# Tuning a minibinder against an archaeal acetyltransferase

The target is 2,3,4,5-tetrahydropyridine-2,6-dicarboxylate N-acetyltransferase, from Archaea.

Target sequence: MKFRDFEPEISYSAFIARGARIIGKVKIEDNSSLWFNIVIRGDKDEIIIGKYSNIQDNSTLHTSPSHPVIIGNYVTIGHNCVIHGAEIKNNVLIGMGAIIMNGSRIGENSIVGAGALVTENKKFPPNSLILGFPAKIKRTITQEEIESIKNNALNYVRLAEEYR

Starting binder sequence: SAAESVERLVDALIRALGGNEEIREYFESDDDPLQILKAALVFVVPNDNFSREDLRDLIRAAREALRDPDMTDEEREVLREIIADLQEKLRQ

The two are predicted to dock like this:
Amino acid sequence: MKFRDFEPEISYSAFIARGARIIGKVKIEDNSSLWFNIVIRGDKDEIIIGKYSNIQDNSTLHTSPSHPVIIGNYVTIGHNCVIHGAEIKNNVLIGMGAIIMNGSRIGENSIVGAGALVTENKKFPPNSLILGFPAKIKRTITQEEIESIKNNALNYVRLAEEYR
Amino acid sequence: SAAESVERLVDALIRALGGNEEIREYFESDDDPLQILKAALVFVVPNDNFSREDLRDLIRAAREALRDPDMTDEEREVLREIIADLQEKLRQ
């Protein structure tokens, strides 16, 4: 959906489920999947969703002025998440129901636990297990967990092919 | 103070990582010494690219921090994990 002079730019290989609403300055890269009833609204700043990433059912991505949403490659955003003006680096898993607020950054190869609250301007380094309300570093992510995040993203690429 | 000892360790870590300002942001977004030490640990553990000189400098700074009487038991535990990992890297 167009907003002012901006229209979503969507890769041919991306999957868009029924009921997904994509508005404004949004770029969706190769082999990403956007699942049922999500809202992605780039009307205050841009939204970029990297390759092999999945945004699961009922999640909301929105921006504020000077706070774009930048989602890297191999990212999983679980069900019912709110990603607002935040940067999610490559190979990150955001657990269902998490809230990620303006100016925050989740470093690569990290896991944000289900229902976590990442408060404004909080920056978590790469390789972090991030839990709680408010979210805190719990421990370092293991190599097995790093691989598991990537495998989950790739499973969603395959699952999206079944829905085409 | 515990905050000053942690800051000296973080400064040594940032130097070892090439003085990158983006890395400094990860430490400045929280003022809780325990969280800052956990952030330092998550930078150290997966990194196999420290020079031997940097490893020695980091171990020195972490040991200095461990001697600070203002450190909590939890902070000391994280510092010991940092030291153990750095020592293992130095043996390789």

Every structure here is a computed model of binder and target together, and every binding outcome is a prediction, not a measurement.

## Helix 3 and the target's strand

The first mutant, p.Lys38Met, is predicted to outperform the starting binder. Lys38, on the binder's helix 3, rests against Ile137 in a strand of the target. Methionine keeps that contact and also reaches the target's Lys138. A flexible, uncharged side chain probably suits this spot because it can lie against nonpolar atoms without bringing positive charge to a lysine-rich surface. This mutant becomes the baseline, the best design so far, on which the next change is made and judged.

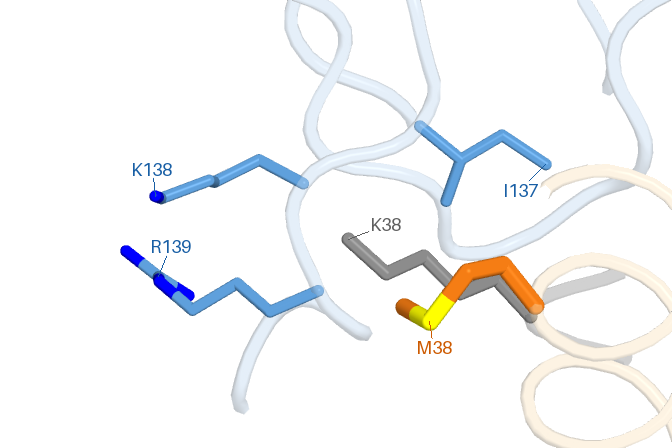
The p.Lys38Met change, with the old side chain in gray, the new one in orange, and target residues Ile137, Lys138 and Arg139 in blue. Dashes in these pictures mark polar contacts in a single prediction; the text counts only contacts that most of the models share.

With p.Val45Glu, binding is expected to fall far below the baseline. Val45, further along helix 3, sits against the target's Thr140. The mutant cannot be placed on the target with confidence, so there are no new contacts to explain the result. Swapping a small hydrophobic side chain for a charged one appears costly in this sequence context, and valine stays.

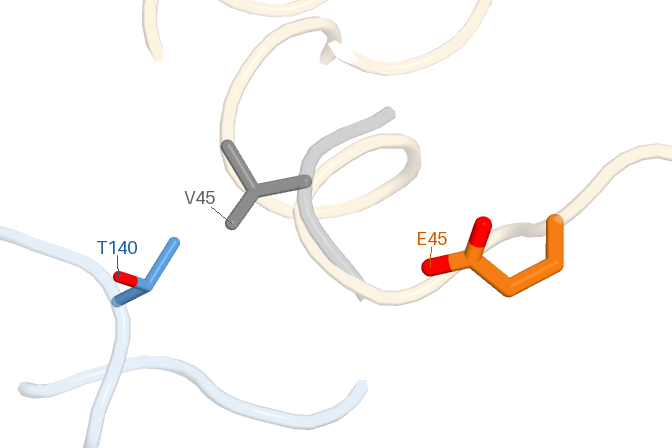
The p.Val45Glu mutant laid onto the earlier design's pose, beside target Thr140.

## Helix 2 and the target's Arg105

Under p.Tyr26Trp, the modelled interface becomes weaker. Tyr26, on the binder's helix 2, nestles against the target's Arg105 and the loop stretch of Lys123, Phe124, Pro125 and Pro126. Tryptophan keeps these partners and adds the target's Gly107, while the binder's Glu25 loses touch with target Lys123. The larger ring may fit this loop less comfortably even though it reaches further. The change is dropped.

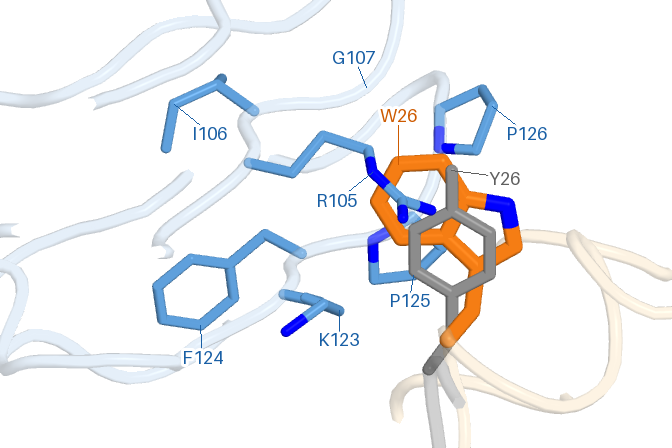
The p.Tyr26Trp change among target residues Arg105 to Gly107 and Lys123 to Pro126.

The predicted grip of the p.Glu25Tyr mutant loosens. Glu25, also on helix 2, forms a salt bridge with the target's Arg105 and leans on its Lys123. Tyrosine touches both and hydrogen-bonds to Arg105, but it has no negative charge. Between these basic side chains, a neutral hydrogen bond is probably a poor trade for a charge pair, and the baseline keeps glutamate.

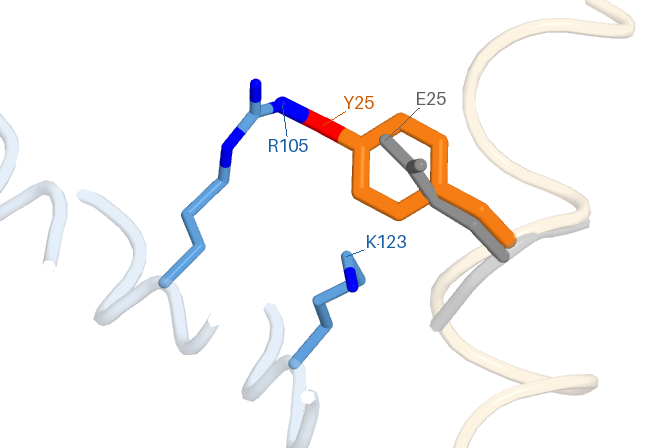
The p.Glu25Tyr change with target Arg105 and Lys123.

## Around the target's Pro125 to Asn127 loop

Engagement of the target is predicted to intensify with p.Pro46Ser. Pro46, on the binder's helix 3, only grazes the target's Asn127, whereas serine settles against it. A small polar side chain is a reasonable neighbor for asparagine. Proline also restricts the backbone and lacks the amide hydrogen used in helical hydrogen bonds, so removing it may let this part of the helix sit better. Ser46 joins Met38 in the baseline.

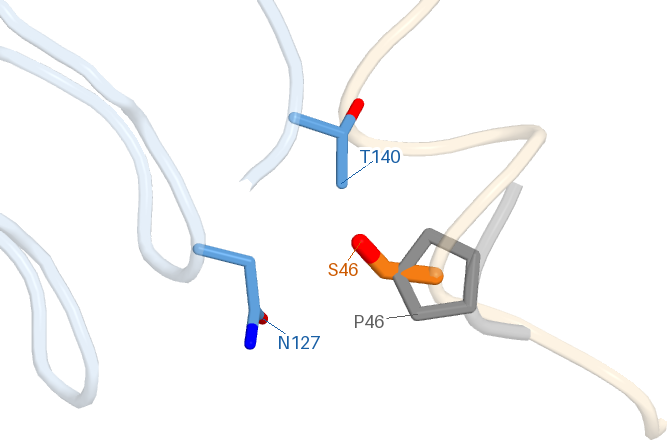
The p.Pro46Ser change with target Asn127 and Thr140.

Tried on this updated baseline, p.Tyr26Trp underperforms it by a wide margin in predicted binding. Tryptophan again keeps tyrosine's partners and adds the target's Gly107, this time with no contact lost elsewhere. The contacts do not explain the drop, but the two results together suggest that tyrosine's size or hydroxyl suits the site better. Tyr26 remains.

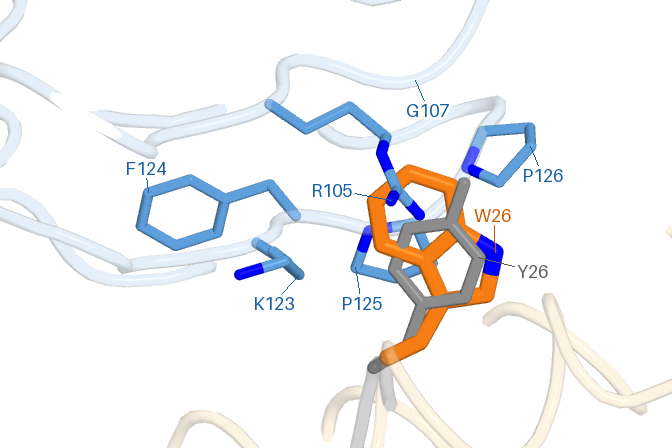
The p.Tyr26Trp change with target Arg105, Gly107 and Lys123 to Pro126.

Once p.Val42Leu is introduced, binding is expected to decrease. In the baseline, Val42 on helix 3 touches the target's Pro125 and Asn127. Leucine keeps Pro125, leaves Asn127 and reaches Ser128, Ile137 and Thr140. Meanwhile, the binder's Tyr26, Val45 and Ser46 lose their respective contacts with the target's Pro126, Thr140 and Asn127. The longer side chain seems to gain its contacts at its neighbors' expense, and it is not kept.

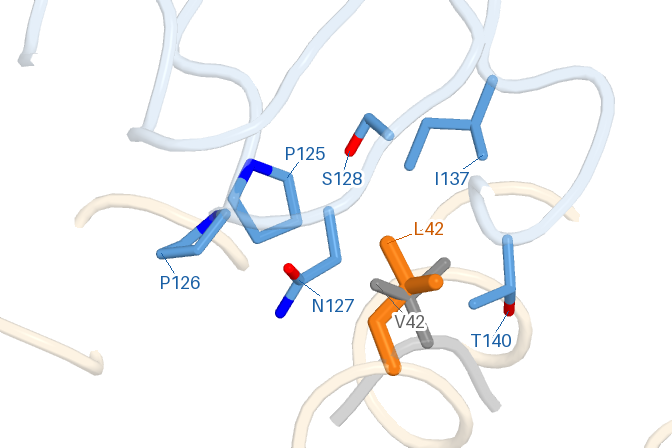
The p.Val42Leu change with target Pro125 to Ser128, Ile137 and Thr140.

Under p.Ala39Ile, the interface is predicted to weaken. Ala39, on helix 3, just brushes the target's Pro125 and Ile137. Isoleucine presses properly against Pro125, but the binder's Glu25 comes away from target Lys123. What looks like a gap to fill may be too narrow for a branched side chain, and alanine is retained.

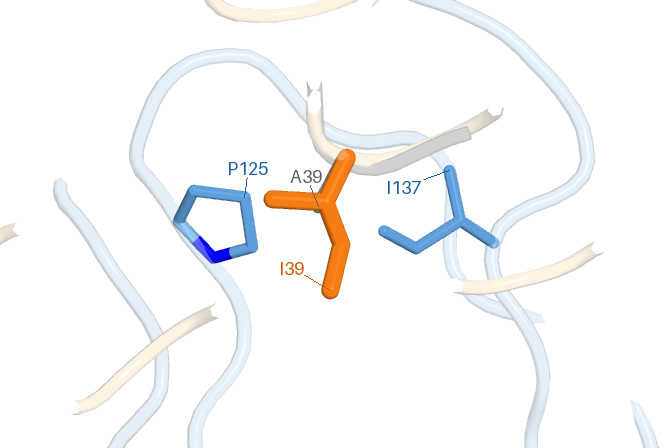
The p.Ala39Ile change with target Pro125 and Ile137.

## Helix 3 from position 39 to 45

The modelled grip tightens when p.Val45Glu is made on the current baseline. Like valine, glutamate lies against the target's Thr140, and it adds a hydrogen bond to that residue, something valine's side chain cannot offer.

The same change fared very poorly earlier, and the only difference between the two backgrounds is p.Pro46Ser. Replacing the neighboring proline plausibly frees the backbone to aim glutamate at the threonine. A rejected change can therefore deserve another look after its surroundings alter. The baseline now carries Met38, Glu45 and Ser46.

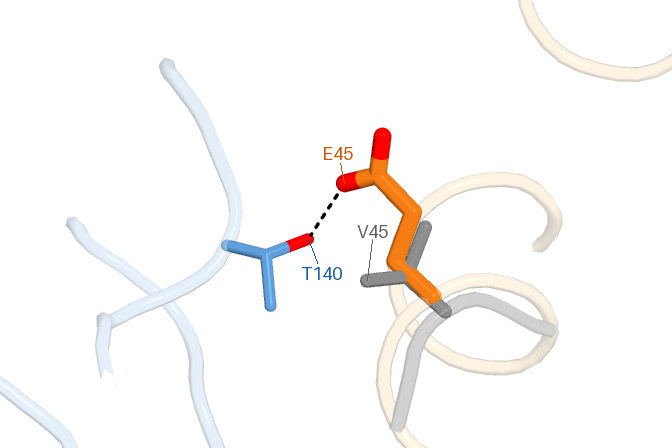
The p.Val45Glu change beside target Thr140.

Predicted engagement wanes sharply with p.Ala39Leu. Alanine lightly touches the target's Pro125 and Ile137, while the leucine mutant yields no reliable bound arrangement to inspect. Taken with the isoleucine result, this suggests that helix 3 passes too close to the target here to accept extra bulk. The baseline is unchanged.

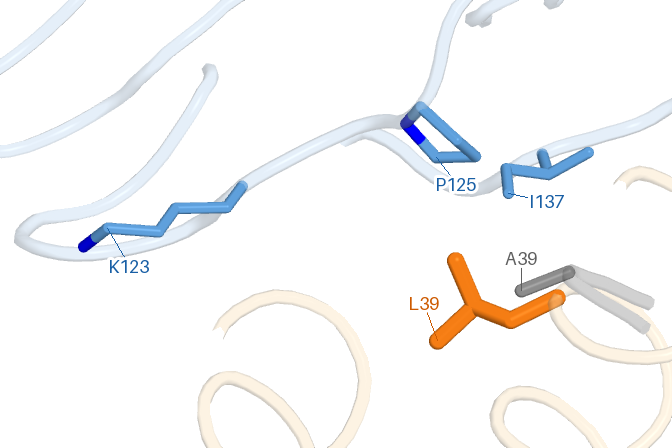
The p.Ala39Leu change with target Lys123, Pro125 and Ile137.

The p.Val42Tyr mutant's computed binding falls far short of the baseline. Val42 now rests on the target's Asn127 and Thr140, and tyrosine instead meets Pro126 and Asn127. The binder's Asp30 gains a salt bridge with target Lys136, but its Tyr26 loses target Pro126, and its Glu45 loses both the hydrogen bond and the packing with target Thr140. As with leucine, a larger residue at position 42 appears to disturb the contacts around it. Valine stays.

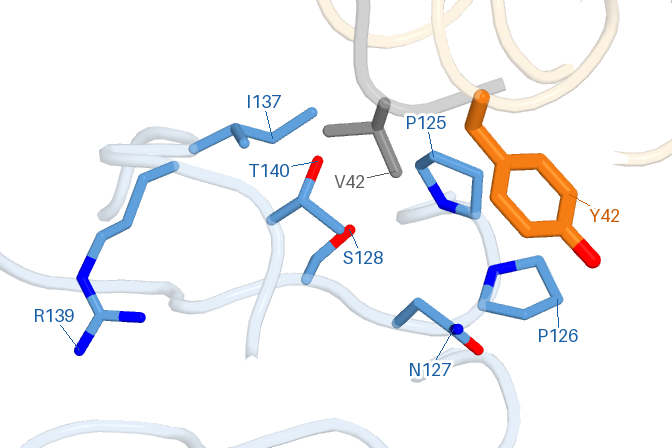
The p.Val42Tyr change with target Pro125 to Ser128, Ile137, Arg139 and Thr140.

## The binder's loops and helix 5

With p.Pro69Ala, binding is expected to stay about level with the baseline. Position 69 lies in a binder loop, where neither proline nor alanine makes lasting contact with the target. Any added flexibility seems to matter little to the interface, and the change is not carried forward.

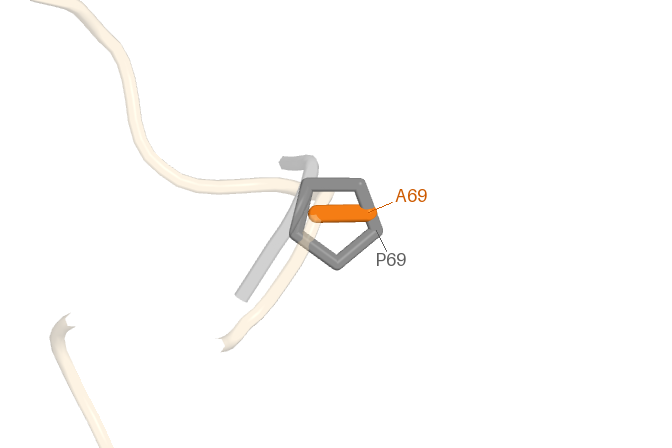
The p.Pro69Ala change, with no target residue close enough to draw.

Under p.Asp48Asn, the modelled interface becomes neither noticeably stronger nor weaker. This removes a negative charge from another binder loop while preserving the side chain's shape. Neither residue holds a stable contact with the target, which probably explains the indifference. Asp48 is retained.

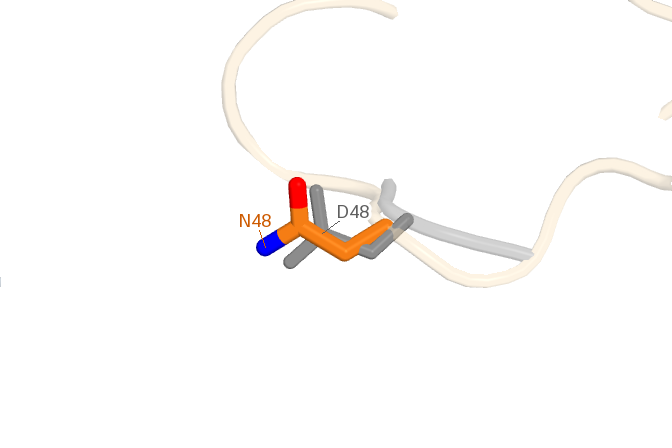
The p.Asp48Asn change, with no target residue within drawing range.

The predicted grip of p.Asp85Thr is much the same as the baseline's. On the binder's helix 5, aspartate has no consistent partner on the target, and neutral threonine finds none either. This charge also seems to contribute little to the interface, and the baseline stands.

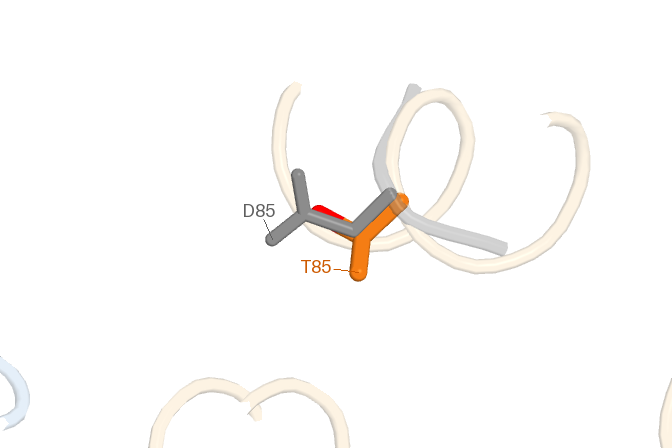
The p.Asp85Thr change, with no target residue near enough to appear.

## Helix 3 near the target's Lys136 and Ile137

Engagement is predicted to persist largely unchanged with p.Gln35Asp. The binder's Gln35 lies against the target's Lys136 and hydrogen-bonds to the backbone of its Ile137. Aspartate still touches Lys136 and forms a salt bridge with it, but the backbone bond disappears, and the binder's Ser29 no longer packs against target Lys123. The new charge pair seems roughly to offset those losses. Glutamine stays.

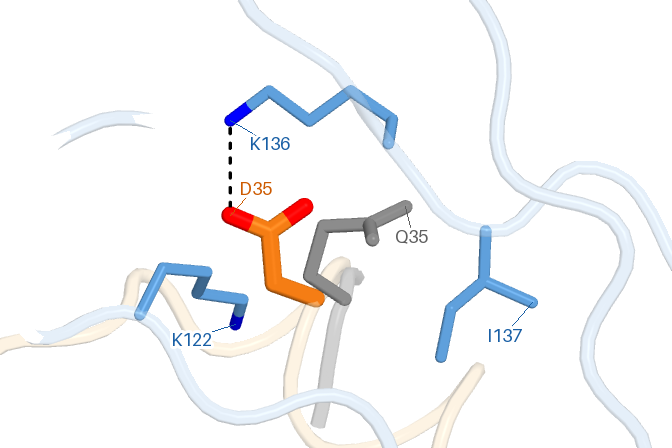
The p.Gln35Asp change with target Lys122, Lys136 and Ile137.

The p.Ala39Arg mutant greatly underperforms the baseline in predicted binding. Where alanine skims the target's Pro125 and Ile137, arginine finds no stable partner. The binder shifts on the target, and its Asp30 loses its packing against target Lys122. Bulk is the likeliest problem shared by isoleucine, leucine and arginine here, and positive charge near the target's lysines may add to it. The change is rejected.

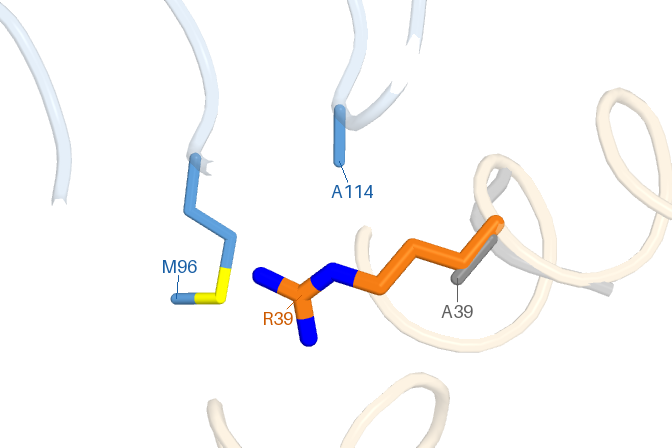
The p.Ala39Arg change, with the old binder laid onto the new pose and target Met96 and Ala114 drawn.

## The interface as a whole

The best design overall is p.Lys38Met+p.Val45Glu+p.Pro46Ser. It is predicted to bind far better than the starting binder, and its interface is modelled with confidence.

Final binder sequence: SAAESVERLVDALIRALGGNEEIREYFESDDDPLQILMAALVFVESNDNFSREDLRDLIRAAREALRDPDMTDEEREVLREIIADLQEKLRQ

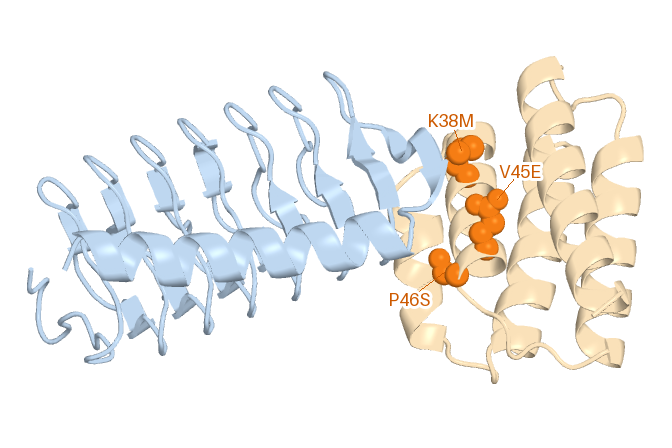
The whole final complex, with the target in pale blue, the binder in pale orange and the side chains that differ from the start as orange spheres.

On helix 2 and the loop after it, the predictions favor acidic and polar residues around a tyrosine. The binder's Tyr26 spans the target's Arg105 and Lys123 to Pro126, while its Glu25 and Asp30 pair with target Arg105 and Lys122, respectively. Its Ser29 hydrogen-bonds to target Lys122 and the backbone of Lys123, although Ser29 and Asp30 are never varied.

On helix 3, they favor methionine at 38 against the target's Ile137, compact valine at 42 against Asn127 and Thr140, and serine at 46 beside Asn127. With that serine in place, glutamate at 45 is preferred and hydrogen-bonds to target Thr140. Position 35 accepts glutamine or aspartate beside target Lys136, and the binder's untested Phe43 covers target Pro125.

The predictions disfavor tryptophan at 26, tyrosine in place of the acid at 25, and glutamate at 45 next to a proline at 46. They also favor keeping Ala39 and Val42 small, since every larger side chain tried at either binder position lowers the predicted binding.